# Tuning a nanobody against a biotin-dependent enzyme

The target is a biotin-dependent enzyme from Rikenellaceae, possibly just one domain of it, and the binder is a 114-residue nanobody. Every structure and binding effect described here is a computed prediction, not a measurement.

Target sequence: MSKKEELNPDYTTFIIDDTKYETIVPTKVSNRKAWERPNPNMITSFLPGTILELYVKEGDVVKAGDKLLLFEAMKMHTAITAPFDATVKAIKISTGDKVPKGELLIELK

Starting nanobody: QVQLQESGGGLVQAGGSLRLSCAASGSIYGIYAMGWYRQAPGKQREFVAISIGEQTNYAGSVKGRFTISRDNAKNTVYLQMNSLEPEDTAVYYCNVPDSFGDYWGQGTQVTVSA

Folding the sequences together gives this model.
Amino acid sequence: MSKKEELNPDYTTFIIDDTKYETIVPTKVSNRKAWERPNPNMITSFLPGTILELYVKEGDVVKAGDKLLLFEAMKMHTAITAPFDATVKAIKISTGDKVPKGELLIELK
Amino acid sequence: QVQLQESGGGLVQAGGSLRLSCAASGSIYGIYAMGWYRQAPGKQREFVAISIGEQTNYAGSVKGRFTISRDNAKNTVYLQMNSLEPEDTAVYYCNVPDSFGDYWGQGTQVTVSA
Repeated sequence: MSKKEELNPDYTTFIIDDTKYETIVPTKVSNRKAWERPNPNMITSFLPGTILELYVKEGDVVKAGDKLLLFEAMKMHTAITAPFDATVKAIKISTGDKVPKGELLIELK
Repeated sequence: QVQLQESGGGLVQAGGSLRLSCAASGSIYGIYAMGWYRQAPGKQREFVAISIGEQTNYAGSVKGRFTISRDNAKNTVYLQMNSLEPEDTAVYYCNVPDSFGDYWGQGTQVTVSA
């Protein structure tokens, strides 16, 4: 019930602390499980933004570093690239889509 | 897992300059953006500058005085702060946006005396 002040490694909040927040942030040792990133095959948006261009289609084979899509955030553009060699399993977005942070864009296999 | 380490903060007189650095280490594949935020006592954290890809953007209050740059080979972002004013006094935090929770450094104190 009173979890309103708990910060999960919460996106933006717990950074400086000189007092209580050091104790609210789970100590890295005691509360940190061996959480790994969610499925690394899921390519997600790192900020809210707009899909400007797709460079791949479902079924394409890509190598690490290959551009998957052009992404606009904060009026700036960057390519989102393949983190490793993979095949494009699914594309969840279309050119022109506006997406929130954390949206699944492309699934790899 | 990404770890961020800031450095370069300190005490400086108004009109002076400081250069902050933030090095990223750990599992650092796919870092598209690195930036700086600051928090003055009693205030909410506010955006200062960000580099996304090869482009940059700044808060209006620092535009023209601060310059962000990156050395991608070192996964390091810098903030050159010129013409510092007492209002720039804050803890400065390095930030890397990420889908599952941003990465933040521990912060470096910048204090600008009149």

Numbering is sequential along each chain and follows no antibody scheme. The starting design engages the target with all three CDRs. CDR1 lies against target Phe46 and the stretch from Thr78 to Pro83. CDR2, with framework residue Phe47, gathers around target Met74 and Met76. CDR3 runs along target Thr44 to Leu47, forming salt bridges with the target's Arg37 and Lys101.

## 1. Y32F

Binder Tyr32, in CDR1, packs against target Phe46, Thr78 and Ile80 and hydrogen bonds to the backbone of Thr81. Changing it to phenylalanine is expected to hurt badly, and no reliable pose emerges. Only the hydroxyl is removed, so its hydrogen bond probably anchors the ring.

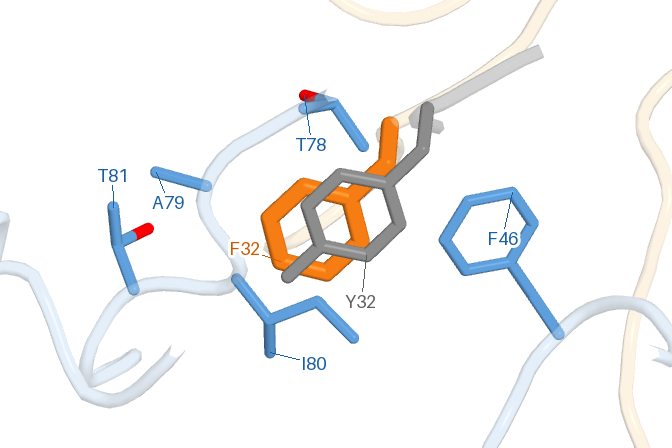
Y32F near target Phe46, Thr78 and Thr81, with the old side chain gray, the new one orange and target residues blue. Each close-up shows one of several predicted models, with close polar atoms joined by dashes; a bond that most other predictions lack is treated as absent in the text.

## 2. Y32R + D102E

This variant replaces the same tyrosine and lengthens CDR3's Asp102, which pairs with target Lys101. The pair is expected to hurt severely, leaving the binder's placement uncertain. Arginine is probably a poor substitute for a ring among nonpolar neighbors, though the two changes cannot be judged separately.

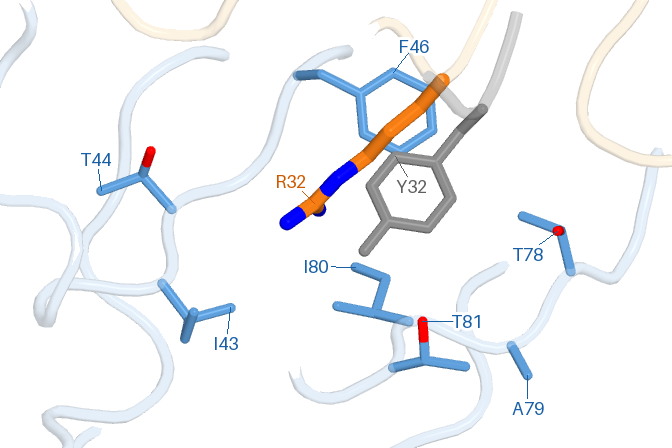
Y32R beside target Phe46, Thr78, Ile80 and Thr81.

## 3. N57W + D98Y

In CDR2, Asn57 rests on target Met76. In CDR3, Asp98 forms a salt bridge with target Arg37, and its backbone hydrogen bonds to target Lys101. Making both aromatic is expected to make little difference, so the starting design stays.

The binder shifts, Trp57 touches target Ile16 as well as Met76, and Tyr98 keeps only the backbone bond. New contacts with target Thr23, Ile24 and Val25 may offset losing the salt bridge and binder Phe47's contact with target Met74.

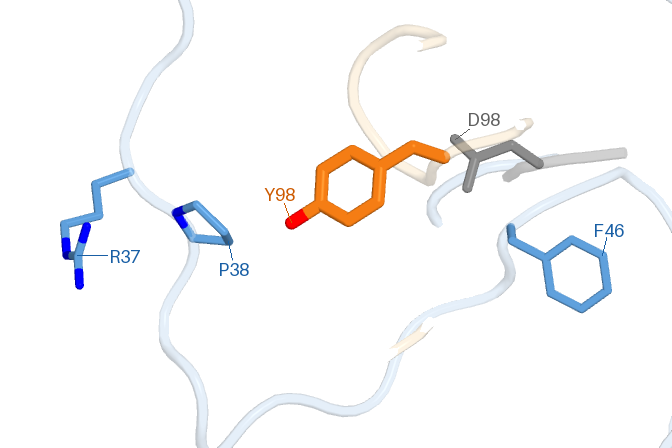
D98Y with target Arg37, Pro38 and Phe46.

## 4. Y32D

Aspartate replaces the binder tyrosine that lies against target Phe46, Thr78 and Ile80. This is expected to hurt a great deal, and the complex cannot be modelled with confidence. A short, charged side chain probably neither covers that surface nor reaches the target's Thr81 backbone.

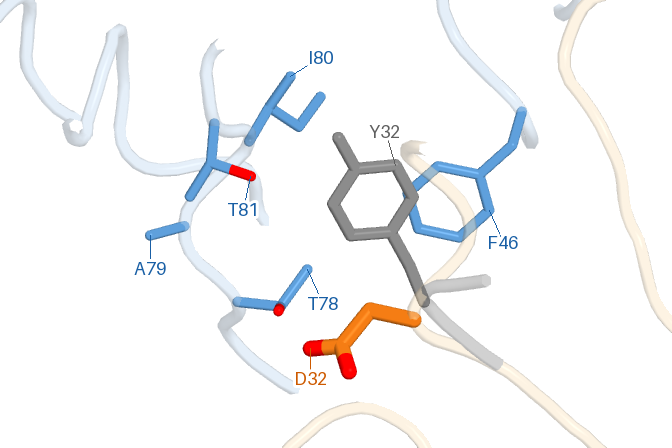
Y32D laid onto the earlier pose, near target Phe46, Thr78 and Thr81.

## 5. Q55R

CDR2's Gln55 touches target Met76 and hydrogen bonds to the backbone of His77. Arginine here is expected to hurt substantially. In the shifted pose it still meets Met76, but the hydrogen bond is gone, suggesting that glutamine's length and neutral amide suit this strand.

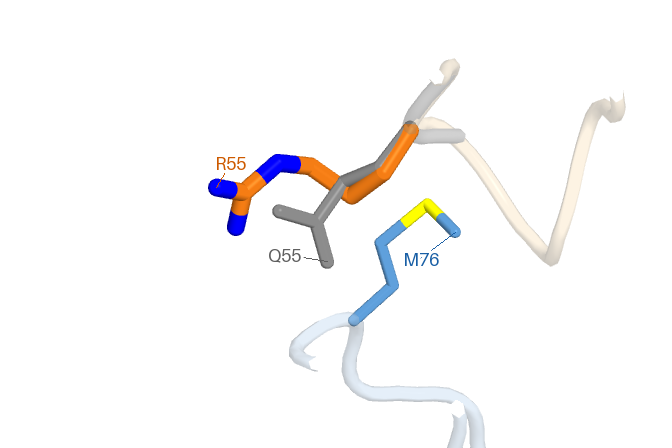
Q55R beside target Met76, with the old binder laid onto the new pose.

## 6. S99N

Ser99, in CDR3, hydrogen bonds to target Thr44 and the backbone of Ser45. The change to asparagine is expected to hurt heavily, with no dependable pose. Asparagine can also form hydrogen bonds, so its greater bulk is the likely problem.

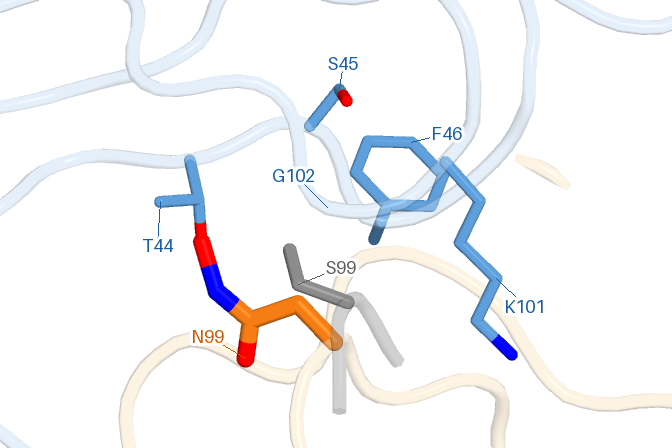
S99N among target Thr44, Ser45, Phe46, Lys101 and Gly102.

## 7. Y29H + D98N

CDR1's Tyr29 rests on target Pro83, while binder Asp98 pairs with target Arg37. Together, the changes are expected to help, and this becomes the best design so far.

His29 keeps the proline contact and adds a hydrogen bond to the target's Ala82 backbone. Asn98 loses the salt bridge but retains its backbone bond to target Lys101. As the pose shifts, binder Phe47 trades target Met74 for Phe14, and binder Asn57 reaches target Ile16. Neither change can be credited alone, but the Arg37 salt bridge looks dispensable.

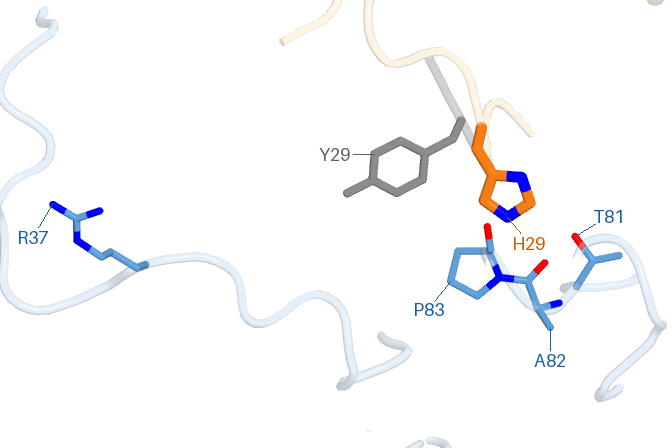
Y29H with target Arg37, Thr81, Ala82 and Pro83.

## 8. P97H

CDR3's Pro97 sits against target Leu47. Histidine in its place is expected to hurt considerably. It keeps that contact, touches target Phe46 and hydrogen bonds to its backbone. However, the binder moves, gaining some contacts while losing others, including binder Tyr32's with target Thr78. Proline may hold the loop in a shape that matters more than the added contacts.

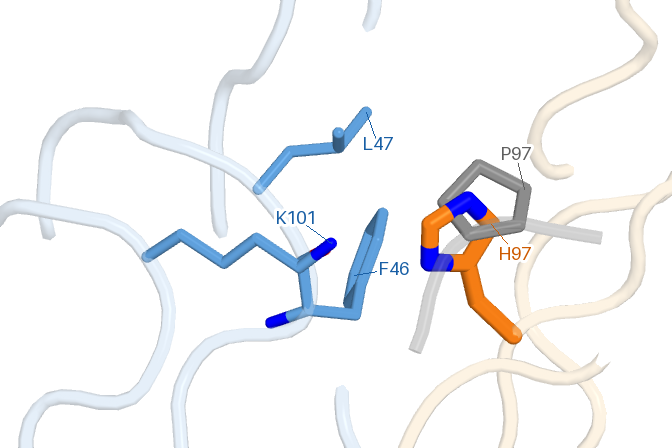
P97H near target Phe46, Leu47 and Lys101.

## 9. H29I + S99N

Binder His29 contacts target Ala82 and Pro83, and binder Ser99 bonds to target Thr44 and Ser45. Replacing both is expected to hurt greatly, and no trustworthy pose results. S99N was damaging alone in variant 6 and could explain this, so little is learned about isoleucine.

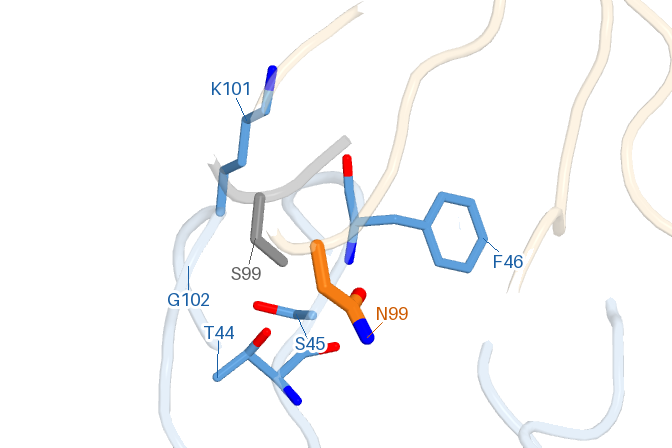
S99N laid onto the earlier pose, beside target Thr44, Ser45 and Phe46.

## 10. S99L

Leucine replaces the binder serine that bonds to target Thr44 and Ser45. It is expected to hurt badly, again without a credible pose. Polar and nonpolar replacements have now both fared poorly, which points to a shortage of room.

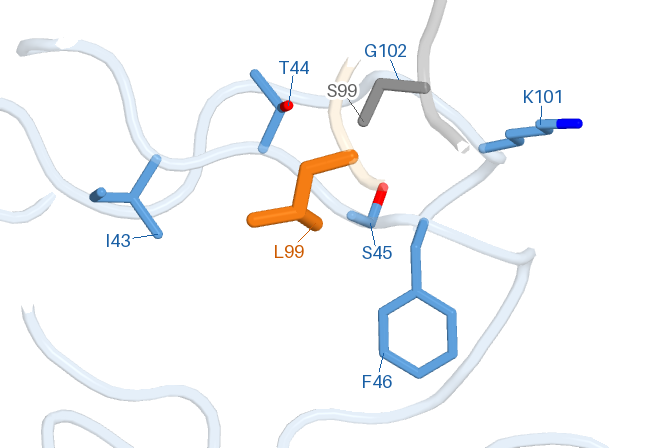
S99L laid onto the earlier pose, among target Thr44, Ser45, Phe46 and Gly102.

## 11. S99G

This change removes binder Ser99's side chain, and with it the hydroxyl facing target Thr44 and Ser45. It is expected to help, and glycine joins His29 and Asn98 in the best design so far.

Gly99 only grazes the target, but binder Pro97 now reaches target Phe46 and binder Phe100 reaches target Thr44. Glycine may let the loop settle more snugly, outweighing the loss of serine's hydrogen bonds, Asn98's bond to target Lys101 and Tyr32's contact with target Thr78.

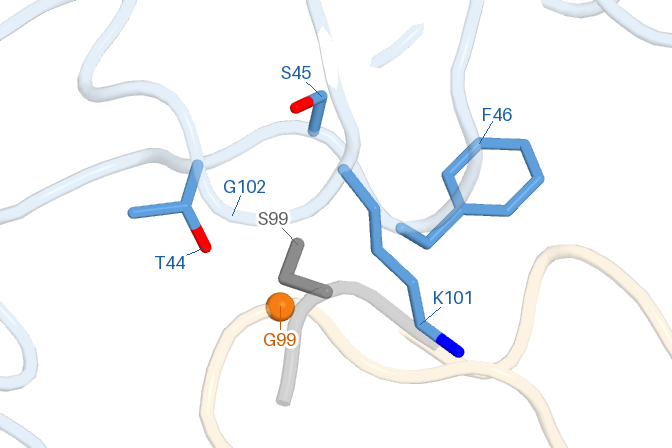
S99G with target Thr44, Ser45, Phe46, Lys101 and Gly102.

## 12. H29V + I50L + G53N

Binder His29 contacts target Ala82 and Pro83. In CDR2, Ile50 lies against target Met74, and Gly53 just brushes target Thr78. The combination is expected to help, so all three changes carry forward.

The pose adjusts, with Val29 keeping only the Pro83 contact, Leu50 meeting target Met76, and Asn53 lightly touching target His77 and Thr78. Binder Asn57 gains target Met74, while binder Ile52 leaves target Ala73. A better fit around the methionines is plausible, but no single change is isolated.

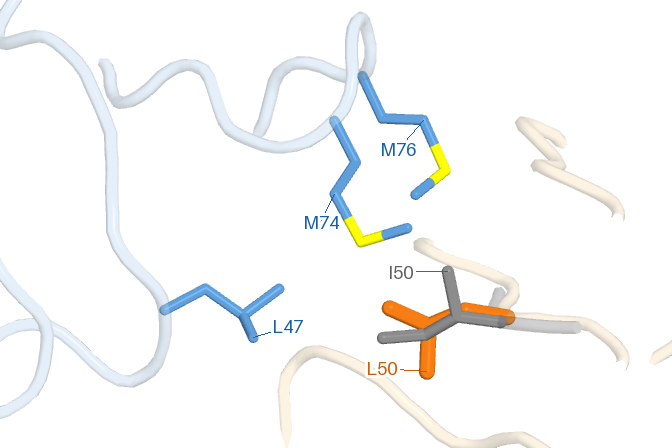
I50L beside target Leu47, Met74 and Met76.

## 13. Y32S + I52L + Q55W

Binder Tyr32 and Ile52 both touch target Phe46 and Thr78, Ile52 also meets target Met76, and binder Gln55 bonds to the target's His77 backbone. Changing all three is expected to hurt severely, and the pose becomes unreliable. Earlier replacements of Tyr32 or Gln55 were costly on their own, so Leu52 need not be at fault.

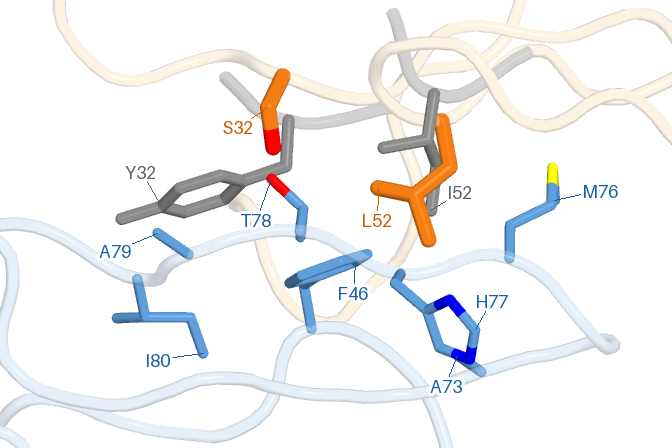
I52L and Y32S laid onto the earlier pose, near target Phe46, Met76, Thr78 and Ile80.

## 14. G99S

Binder Gly99, which skims target Thr44, Ser45, Phe46 and Gly102, reverts to serine. This is expected to be roughly neutral, and glycine stays.

The hydrogen bonds to Thr44 and Ser45 return, but the binder shifts, parting its Val29 from target Pro83 and its Phe100 from target Thr44. Both small residues seem to fit, with glycine's advantage depending on the surrounding sequence.

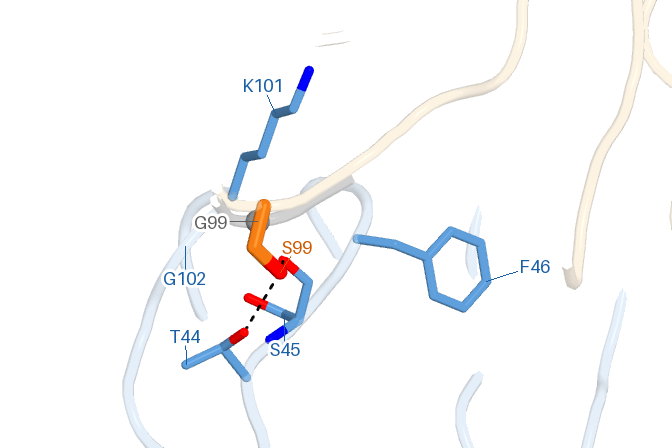
G99S among target Thr44, Ser45, Phe46, Lys101 and Gly102.

## 15. V29H

Binder Val29, resting on target Pro83, returns to histidine. The change is expected to help, giving a new best design so far.

His29 touches Pro83 without regaining its hydrogen bond to target Ala82, and in the shifted pose binder Phe100 picks up target Asn39. A flat ring may sit better against proline, although the contacts do not settle this. The gain in variant 12 therefore probably came from its CDR2 changes.

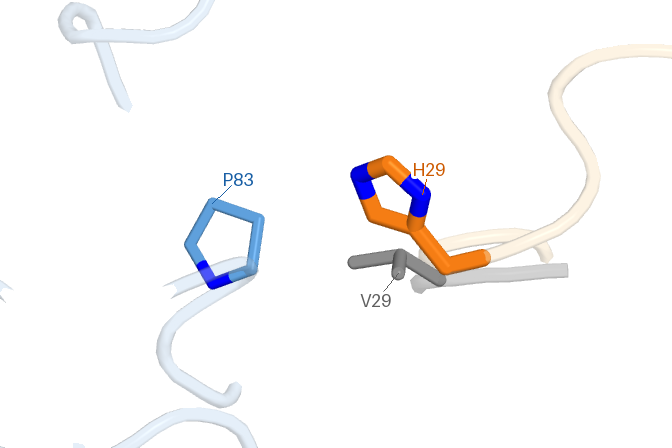
V29H next to target Pro83.

## 16. N57H

Binder Asn57 now lies against target Met74 and Met76 and hydrogen bonds to the Met74 backbone. Histidine is expected to hurt sharply, with no convincing pose. Its ring may be unable to reproduce that bond. Size alone is a doubtful explanation, since tryptophan was tolerated in variant 3, albeit alongside D98Y and in another pose.

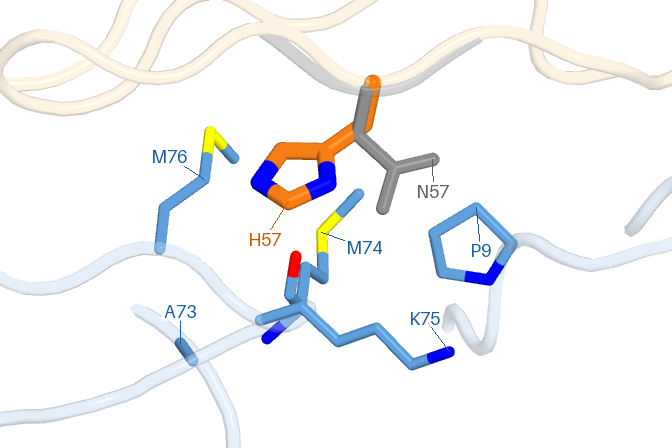
N57H laid onto the earlier pose, beside target Met74, Lys75 and Met76.

## 17. P97L

Binder Pro97 now contacts both target Phe46 and Leu47. Leucine is expected to hurt greatly, leaving the complex poorly defined. Nonpolar character is apparently not enough, and as with histidine, the likely loss is proline's compact shape and restraint on the backbone.

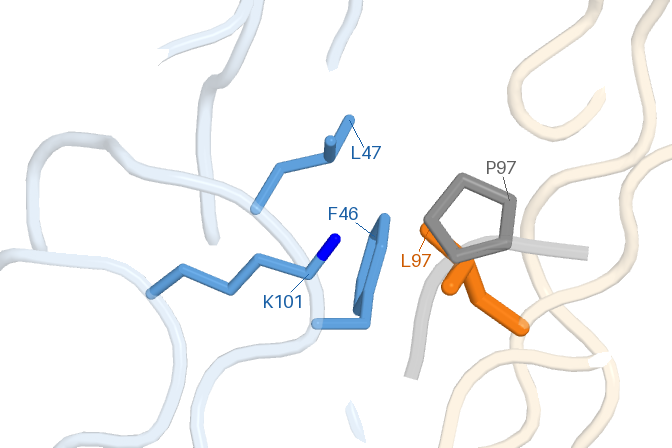
P97L laid onto the earlier pose, near target Phe46, Leu47 and Lys101.

## What this target wants from a binder

The best design overall is variant 15, carrying Y29H + I50L + G53N + D98N + S99G. It is predicted to bind far better than the starting design, and its interface is modelled with confidence.

Final nanobody: QVQLQESGGGLVQAGGSLRLSCAASGSIHGIYAMGWYRQAPGKQREFVALSINEQTNYAGSVKGRFTISRDNAKNTVYLQMNSLEPEDTAVYYCNVPNGFGDYWGQGTQVTVSA

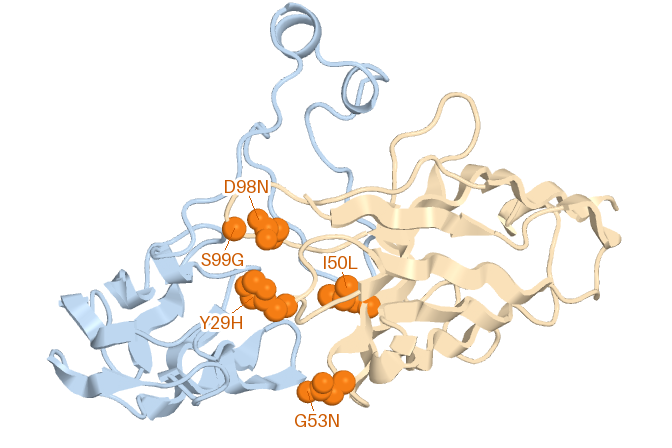
The final complex, with the target pale blue, the binder pale orange and side chains that differ from the start as orange spheres.

The predictions favor tyrosine at binder position 32, its ring against target Phe46, Thr78 and Ile80 and its hydroxyl bonded to the Thr81 backbone. At binder position 29, they prefer histidine to valine against target Pro83.

Around target Met74 and Met76, the favored design uses nonpolar Phe47, Leu50 and Ile52. Its neutral amides, Gln55 and Asn57, bond to the target backbone at His77 and Met74 respectively.

In CDR3, the predictions favor Pro97 against target Phe46 and Leu47, and glycine or serine at 99. Binder Phe100 covers target Pro38, Asn39 and Thr44, and binder Asp102 pairs with target Lys101, though neither was changed alone. Binder position 98 does not appear to need a charge.

The changes to avoid, by these predictions, are replacing the binder's Tyr32 or Pro97, going larger than serine at 99, and placing arginine at 55 or histidine at 57.